Researcher: The site on the HTH-type transcriptional regulator YybR is largely helical and mixes acidic and amide side chains with a few nonpolar ones. How does a nanobody cover such a surface while repaying its polar groups for the water they lose?

The target sequence is: MKSEKKIIPSVTCPIFRAQKIISGKWKIYLLYLLSQGTKRFSDLYRETPGITQAMLSKQLRELEAAGIISRYVYPEIPPKVEYSLTELGQNFMPVLDELAKWSCTHLHPEEGEEKISGSA

The starting nanobody is: QVQLVESGGGLVQAGGSLRLSCAASGFDDDYNYMAWYRQAPGKEREWVAAIIGPDGTTKYADSVKGRFTISRDNAKNTVYLQMNSLKPEDTAVYYCYVSFGGAYWGQGTQVTVSA

Modeller: All structures and binding effects here are computed predictions, not laboratory measurements. Numbering is sequential along each chain rather than by an antibody scheme, and every substitution is in the nanobody. Its framework residues Y37, W47 and W105 lie against target E87, Q90, N91 and P94, with the CDR loops alongside.

Researcher: In CDR3, S99 hydrogen-bonds to target D97, which G102 grazes. Does S99Y with G102H improve binding, or is it a liability?

Modeller: It's a large predicted liability. No reliable pose emerges. The added rings may crowd the loop, but their effects can't be separated.

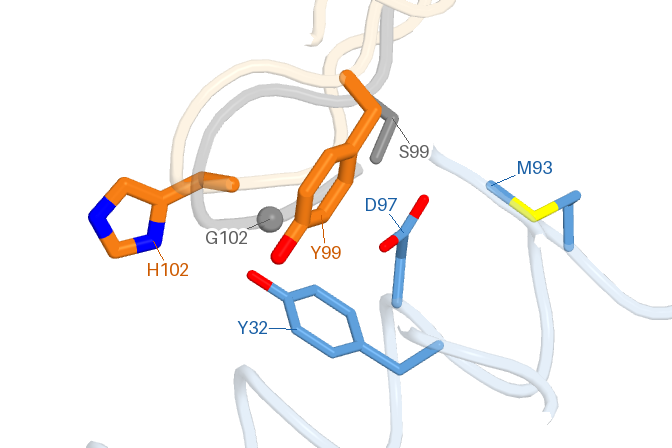
S99Y and G102H overlaid on the earlier pose near target Y32, M93 and D97, with old side chains gray, new ones orange and target residues blue. In every panel, a dashed line is a polar contact in that particular model; the discussion ignores those that don't recur across predictions.

Researcher: Does G102K alone, at that glancing contact with target D97, weaken binding?

Modeller: Yes, sharply in the prediction, leaving no dependable pose. Lysine could pair with aspartate, but the loop may need glycine's small size or flexibility.

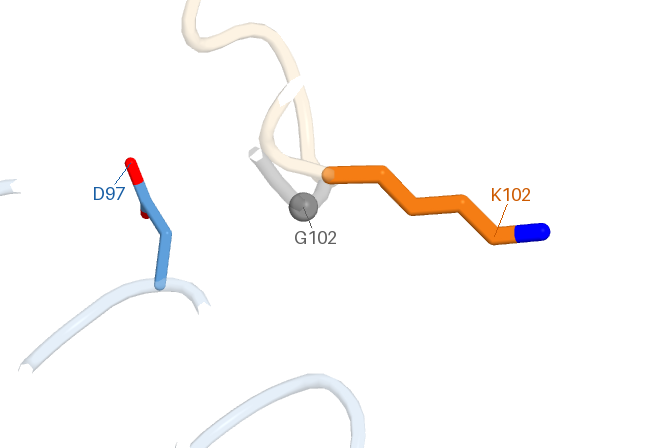
G102K overlaid on the earlier pose near target D97.

Researcher: CDR3's Y97 rests on target P94 and hydrogen-bonds to target D97. Does Y97W push affinity up or down?

Modeller: Far down, as modelled, with the placement uncertain. Tryptophan stays aromatic, but is bulkier and lacks the hydroxyl.

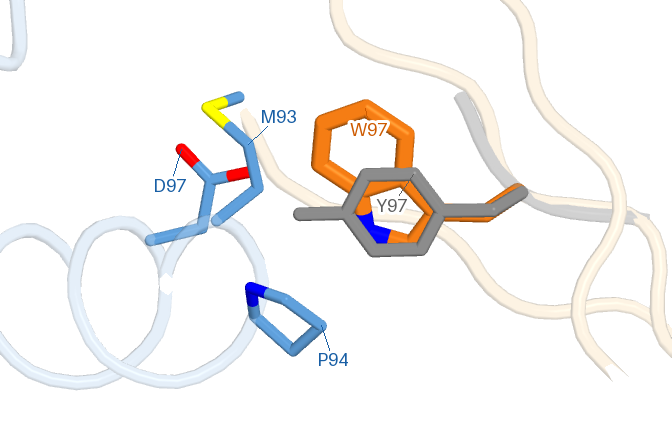
Y97W overlaid on the earlier pose near target M93, P94 and D97.

Researcher: Neither D28 in CDR1 nor F100 in CDR3 has a steady target contact. Is D28L with F100V an improvement or a liability?

Modeller: A serious liability, computationally. No convincing pose is found, and the contacts don't explain why.

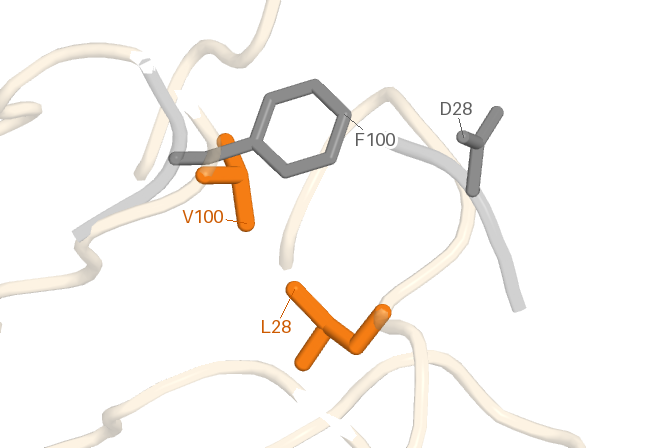
D28L and F100V overlaid on the earlier pose, with no target residue close enough to draw.

Researcher: Does Y97A, removing the tyrosine that meets target P94 and D97, weaken binding?

Modeller: Yes, predicted binding falls steeply and the pose is unresolved. A methyl group presumably replaces neither the ring's packing nor its hydrogen bond.

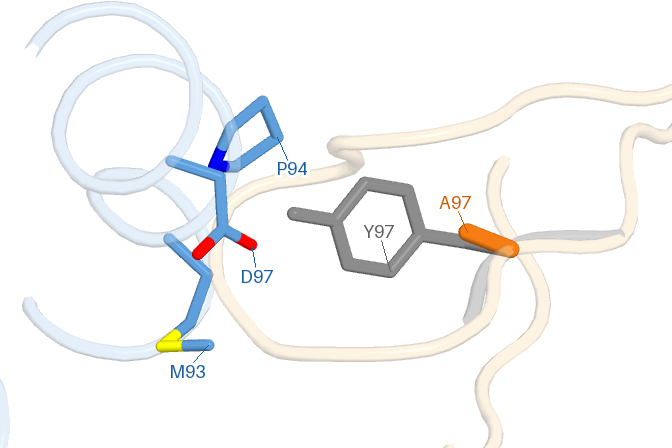
Y97A overlaid on the earlier pose near target M93, P94 and D97.

Researcher: CDR1's D30 has no steady partner, while CDR2's I52 leans on target Q36. Which way do D30S and I52N move affinity?

Modeller: Well down, by prediction, with no trustworthy pose. Losing isoleucine's nonpolar surface could matter, though D30S may contribute.

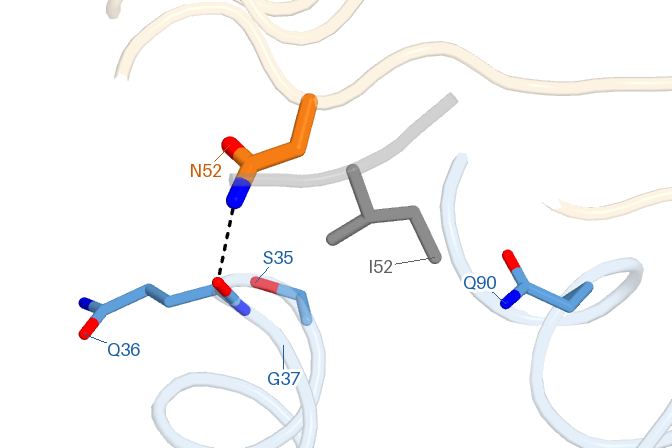
I52N near target S35, Q36, G37 and Q90.

Researcher: CDR1's Y33 hydrogen-bonds to target Q90 and packs against it and M93. Does Y33Q help or hurt?

Modeller: It improves predicted binding and becomes the current lead. Glutamine keeps the Q90 bond and M93 packing, and adds a hydrogen bond to the target's S35 backbone. Elsewhere, nanobody K59 bonds to target S84 and nanobody A61 settles against target E87. A flexible amide probably suits this polar patch better than a rigid ring.

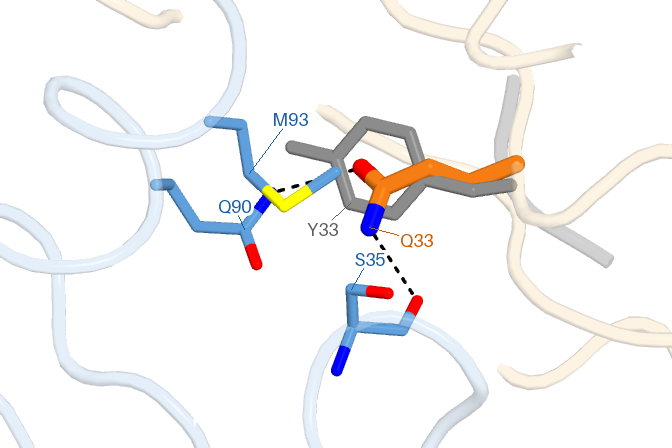
Y33Q near target S35, Q90 and M93.

Researcher: In that lead, CDR1's N32 brushes target Y32, S35, Q36 and D97, and S99 bonds to target D97. Does N32S with S99N weaken binding?

Modeller: Yes, heavily in the model, and no firm pose remains. Both replacements can hydrogen-bond, so polarity alone seems insufficient.

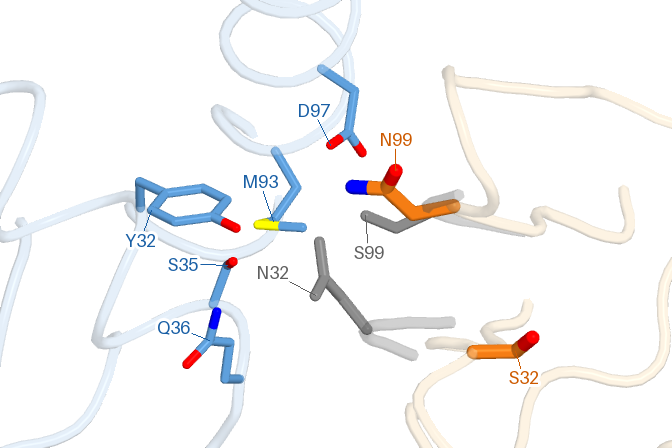
S99N and N32S overlaid on the earlier pose near target Y32, S35, Q36, M93 and D97.

Researcher: D28 has no lasting contact, and S99 has its bond to target D97. Do D28E and S99G send affinity up or down?

Modeller: Down, in the prediction. E28 finds no partner, and G99 only skims target D97. Nanobody A103 gains packing on target P94, but Q33 loses target M93 and K59 loses target S84. The missing serine hydroxyl is a plausible cause, though not isolated here.

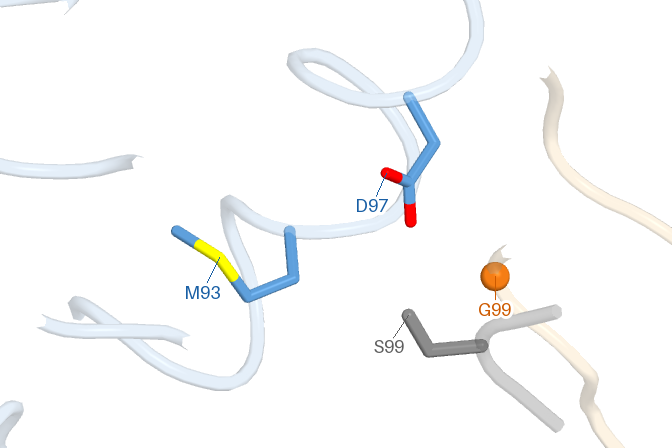
S99G near target M93 and D97.

Researcher: Y97 engages target P94 and D97, and G102 grazes target D97 and K101. Is Y97L with G102N a gain or a liability?

Modeller: A major predicted liability, without a credible pose. Leucine can't hydrogen-bond through its side chain, and asparagine may constrain the loop. Either could be responsible.

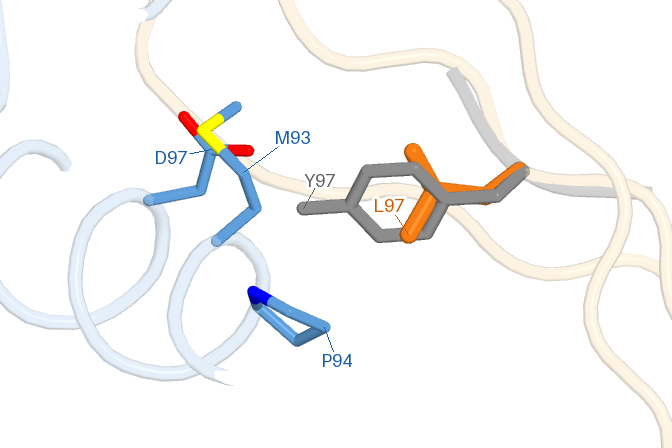
Y97L overlaid on the earlier pose near target M93, P94 and D97.

Researcher: S99 bonds to target D97, and CDR3's A103 sits against target E98. Does S99T with A103G weaken binding?

Modeller: Yes, greatly, as computed, and the pose is uncertain. The pair adds a methyl at one position and removes one at the other, perhaps upsetting a close fit.

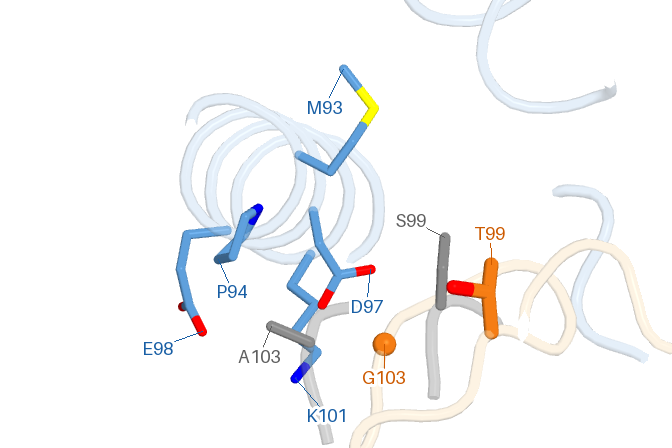
A103G and S99T near target M93, P94, D97, E98 and K101.

Researcher: What's your opinion of Y97P, at the tyrosine touching target P94 and D97: affinity up or down?

Modeller: Predicted far down, with no settled pose. Like tryptophan, alanine and leucine, proline lacks the phenol that seems to serve both target residues. It may also distort the backbone.

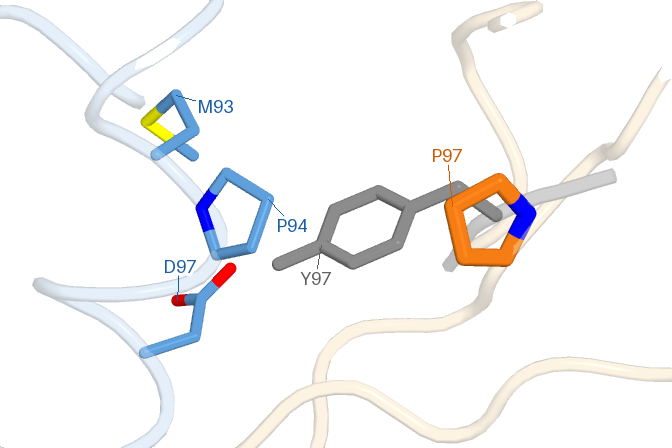
Y97P overlaid on the earlier pose near target M93, P94 and D97.

Researcher: CDR2's A50 just reaches target Q90, and F100 has no steady contact. Does A50R with F100V improve binding, or is it a liability?

Modeller: It improves modelled binding, and both join Y33Q in the current lead. R50 still only grazes target Q90, and V100 has no steady partner. The gains lie elsewhere: nanobody I52, A103 and Y104 now pack against target G37, D97 and K101, respectively. That suggests an indirect adjustment of the loops. Neither substitution can take sole credit, and F100V also appeared in a pair that fared much worse.

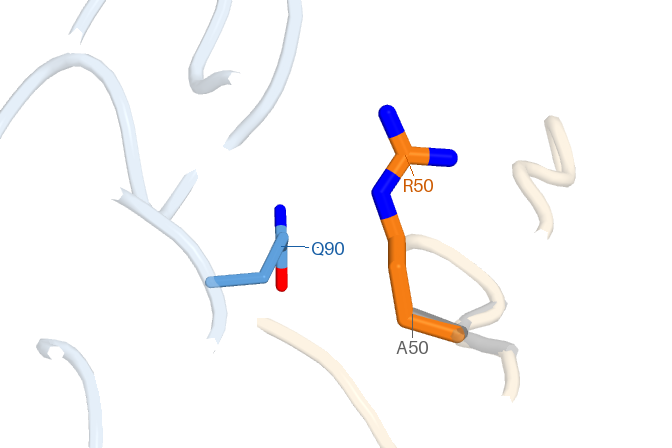
A50R near target Q90.

Researcher: Does Y104R weaken binding, given that this CDR3 tyrosine lies against target K101?

Modeller: Yes, by a wide predicted margin. Arginine makes no steady contact, and the pose shifts. Nanobody Y37 gains packing on target Q90 and S99 bonds to target S35, but I52 loses target Q36, Y97 loses target P94, and K59 loses a bond to the target's L85 backbone. A ring probably accommodates lysine's hydrocarbon stem better than another positive side chain does.

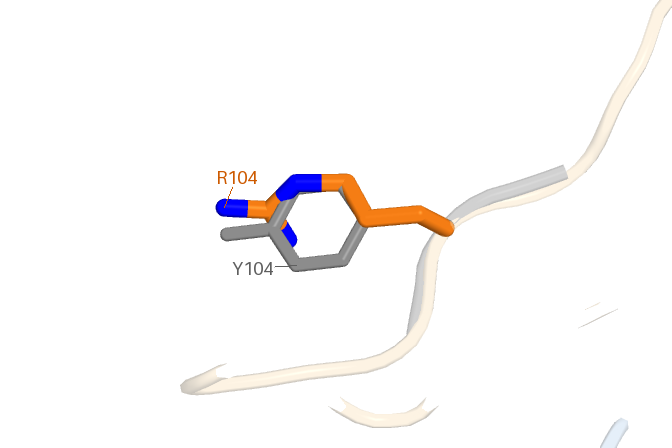
Y104R, with the old nanobody overlaid on the new pose and no target residue close enough to draw.

Researcher: Q33 bonds to the target's S35 backbone, and S99 to target D97. Do Q33F and S99G raise or lower affinity?

Modeller: They lower it substantially in the model. The pose moves, with F33 only brushing target S35 and M93, and G99 brushing target D97. Nanobody R50 picks up the S35 backbone, but N32, K59 and Y104 lose target Q36, L85 and K101, respectively. Neither new residue offers a side-chain hydrogen bond, which likely contributes.

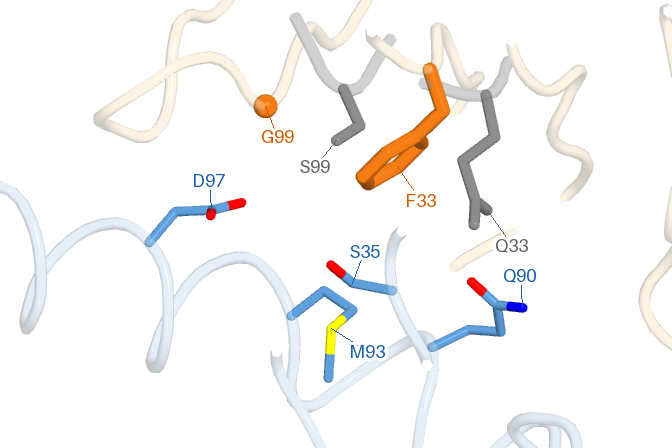
Q33F and S99G near target S35, Q90, M93 and D97.

Researcher: N32 now packs against target Q36, and Y104 against target K101. Is N32T with Y104F helpful or a liability?

Modeller: A large liability, by prediction. Neither replacement holds a steady contact. Nanobody R50 gains a bond to target Q90, while K59 loses the target's L85 backbone. Tyrosine's hydroxyl may matter, but the pair doesn't establish that.

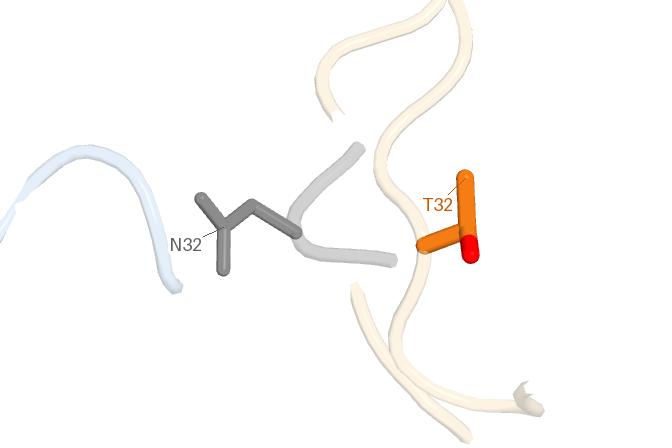
N32T, with the old nanobody overlaid on the new pose and no target residue close enough to draw.

Researcher: Does N32L alone, replacing the asparagine against target Q36, weaken binding?

Modeller: Yes, markedly, as computed. Leucine makes no steady contact, and R50 and K59 show the same gain and loss as in the previous round. With serine and threonine also faring poorly in pairs, asparagine's particular shape and amide may be what fits.

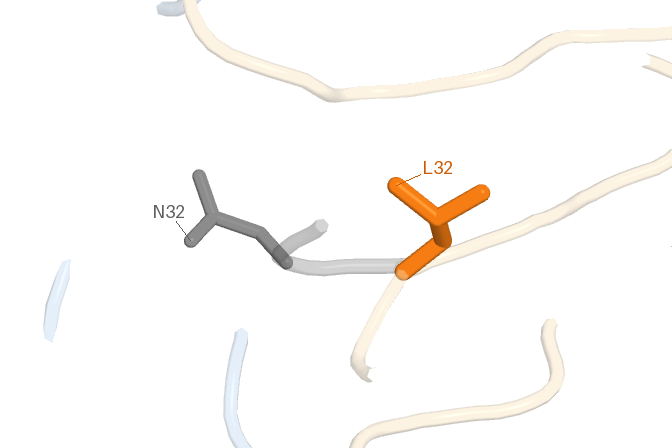
N32L, with the old nanobody overlaid on the new pose and no target residue close enough to draw.

Researcher: Does S99T by itself, at the hydrogen bond to target D97, push affinity up or down?

Modeller: Far down in the prediction, with no reliable pose. Threonine keeps a hydroxyl, so its branching is the likely trouble. Together with the glycine, asparagine and tyrosine variants, this suggests a need for both a hydroxyl and little bulk.

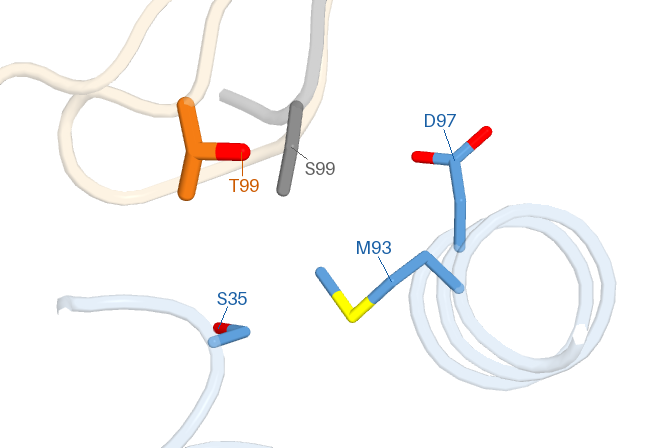
S99T near target S35, M93 and D97.

Researcher: Which design comes out best overall?

Modeller: The one carrying Y33Q, A50R and F100V. It is predicted to bind far better than the start, with moderate confidence in its interface.

Its sequence is: QVQLVESGGGLVQAGGSLRLSCAASGFDDDYNQMAWYRQAPGKEREWVARIIGPDGTTKYADSVKGRFTISRDNAKNTVYLQMNSLKPEDTAVYYCYVSVGGAYWGQGTQVTVSA

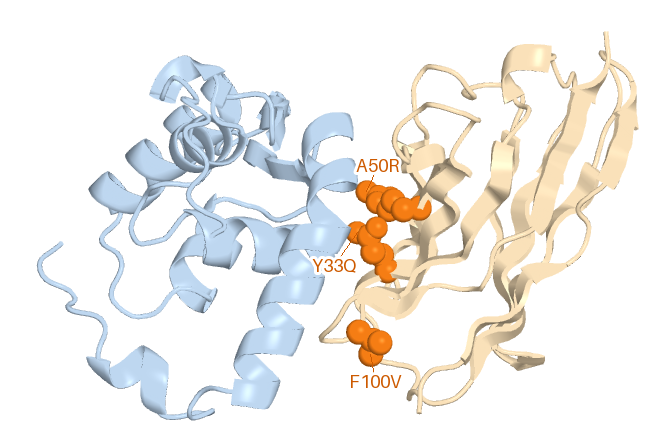
The final complex, with the target pale blue, the nanobody pale orange and side chains that differ from the start as orange spheres.

Researcher: What does this target want from a binder?

Modeller: The predictions favor tyrosine at nanobody position 97, covering target P94 and bonding to target D97 and the M93 backbone, with serine at 99 also bonding to that aspartate. They favor amides in CDR1: N32 against target Q36, and Q33 bonding to the target's S35 backbone. Nanobody I52 packs against target Q36 and G37, while A103 and Y104 cover target D97, E98 and K101. R50 and V100 are supported only as a pair.

The nanobody's framework aromatics Y37, W47 and W105 cover the stretch from target E87 to P94, and its K59 bonds to the target's L85 backbone, though none was varied. The predictions argue against replacing nanobody Y97 or N32, enlarging G102, branching or removing the side chain at 99, or putting a positive charge at 104 beside target K101.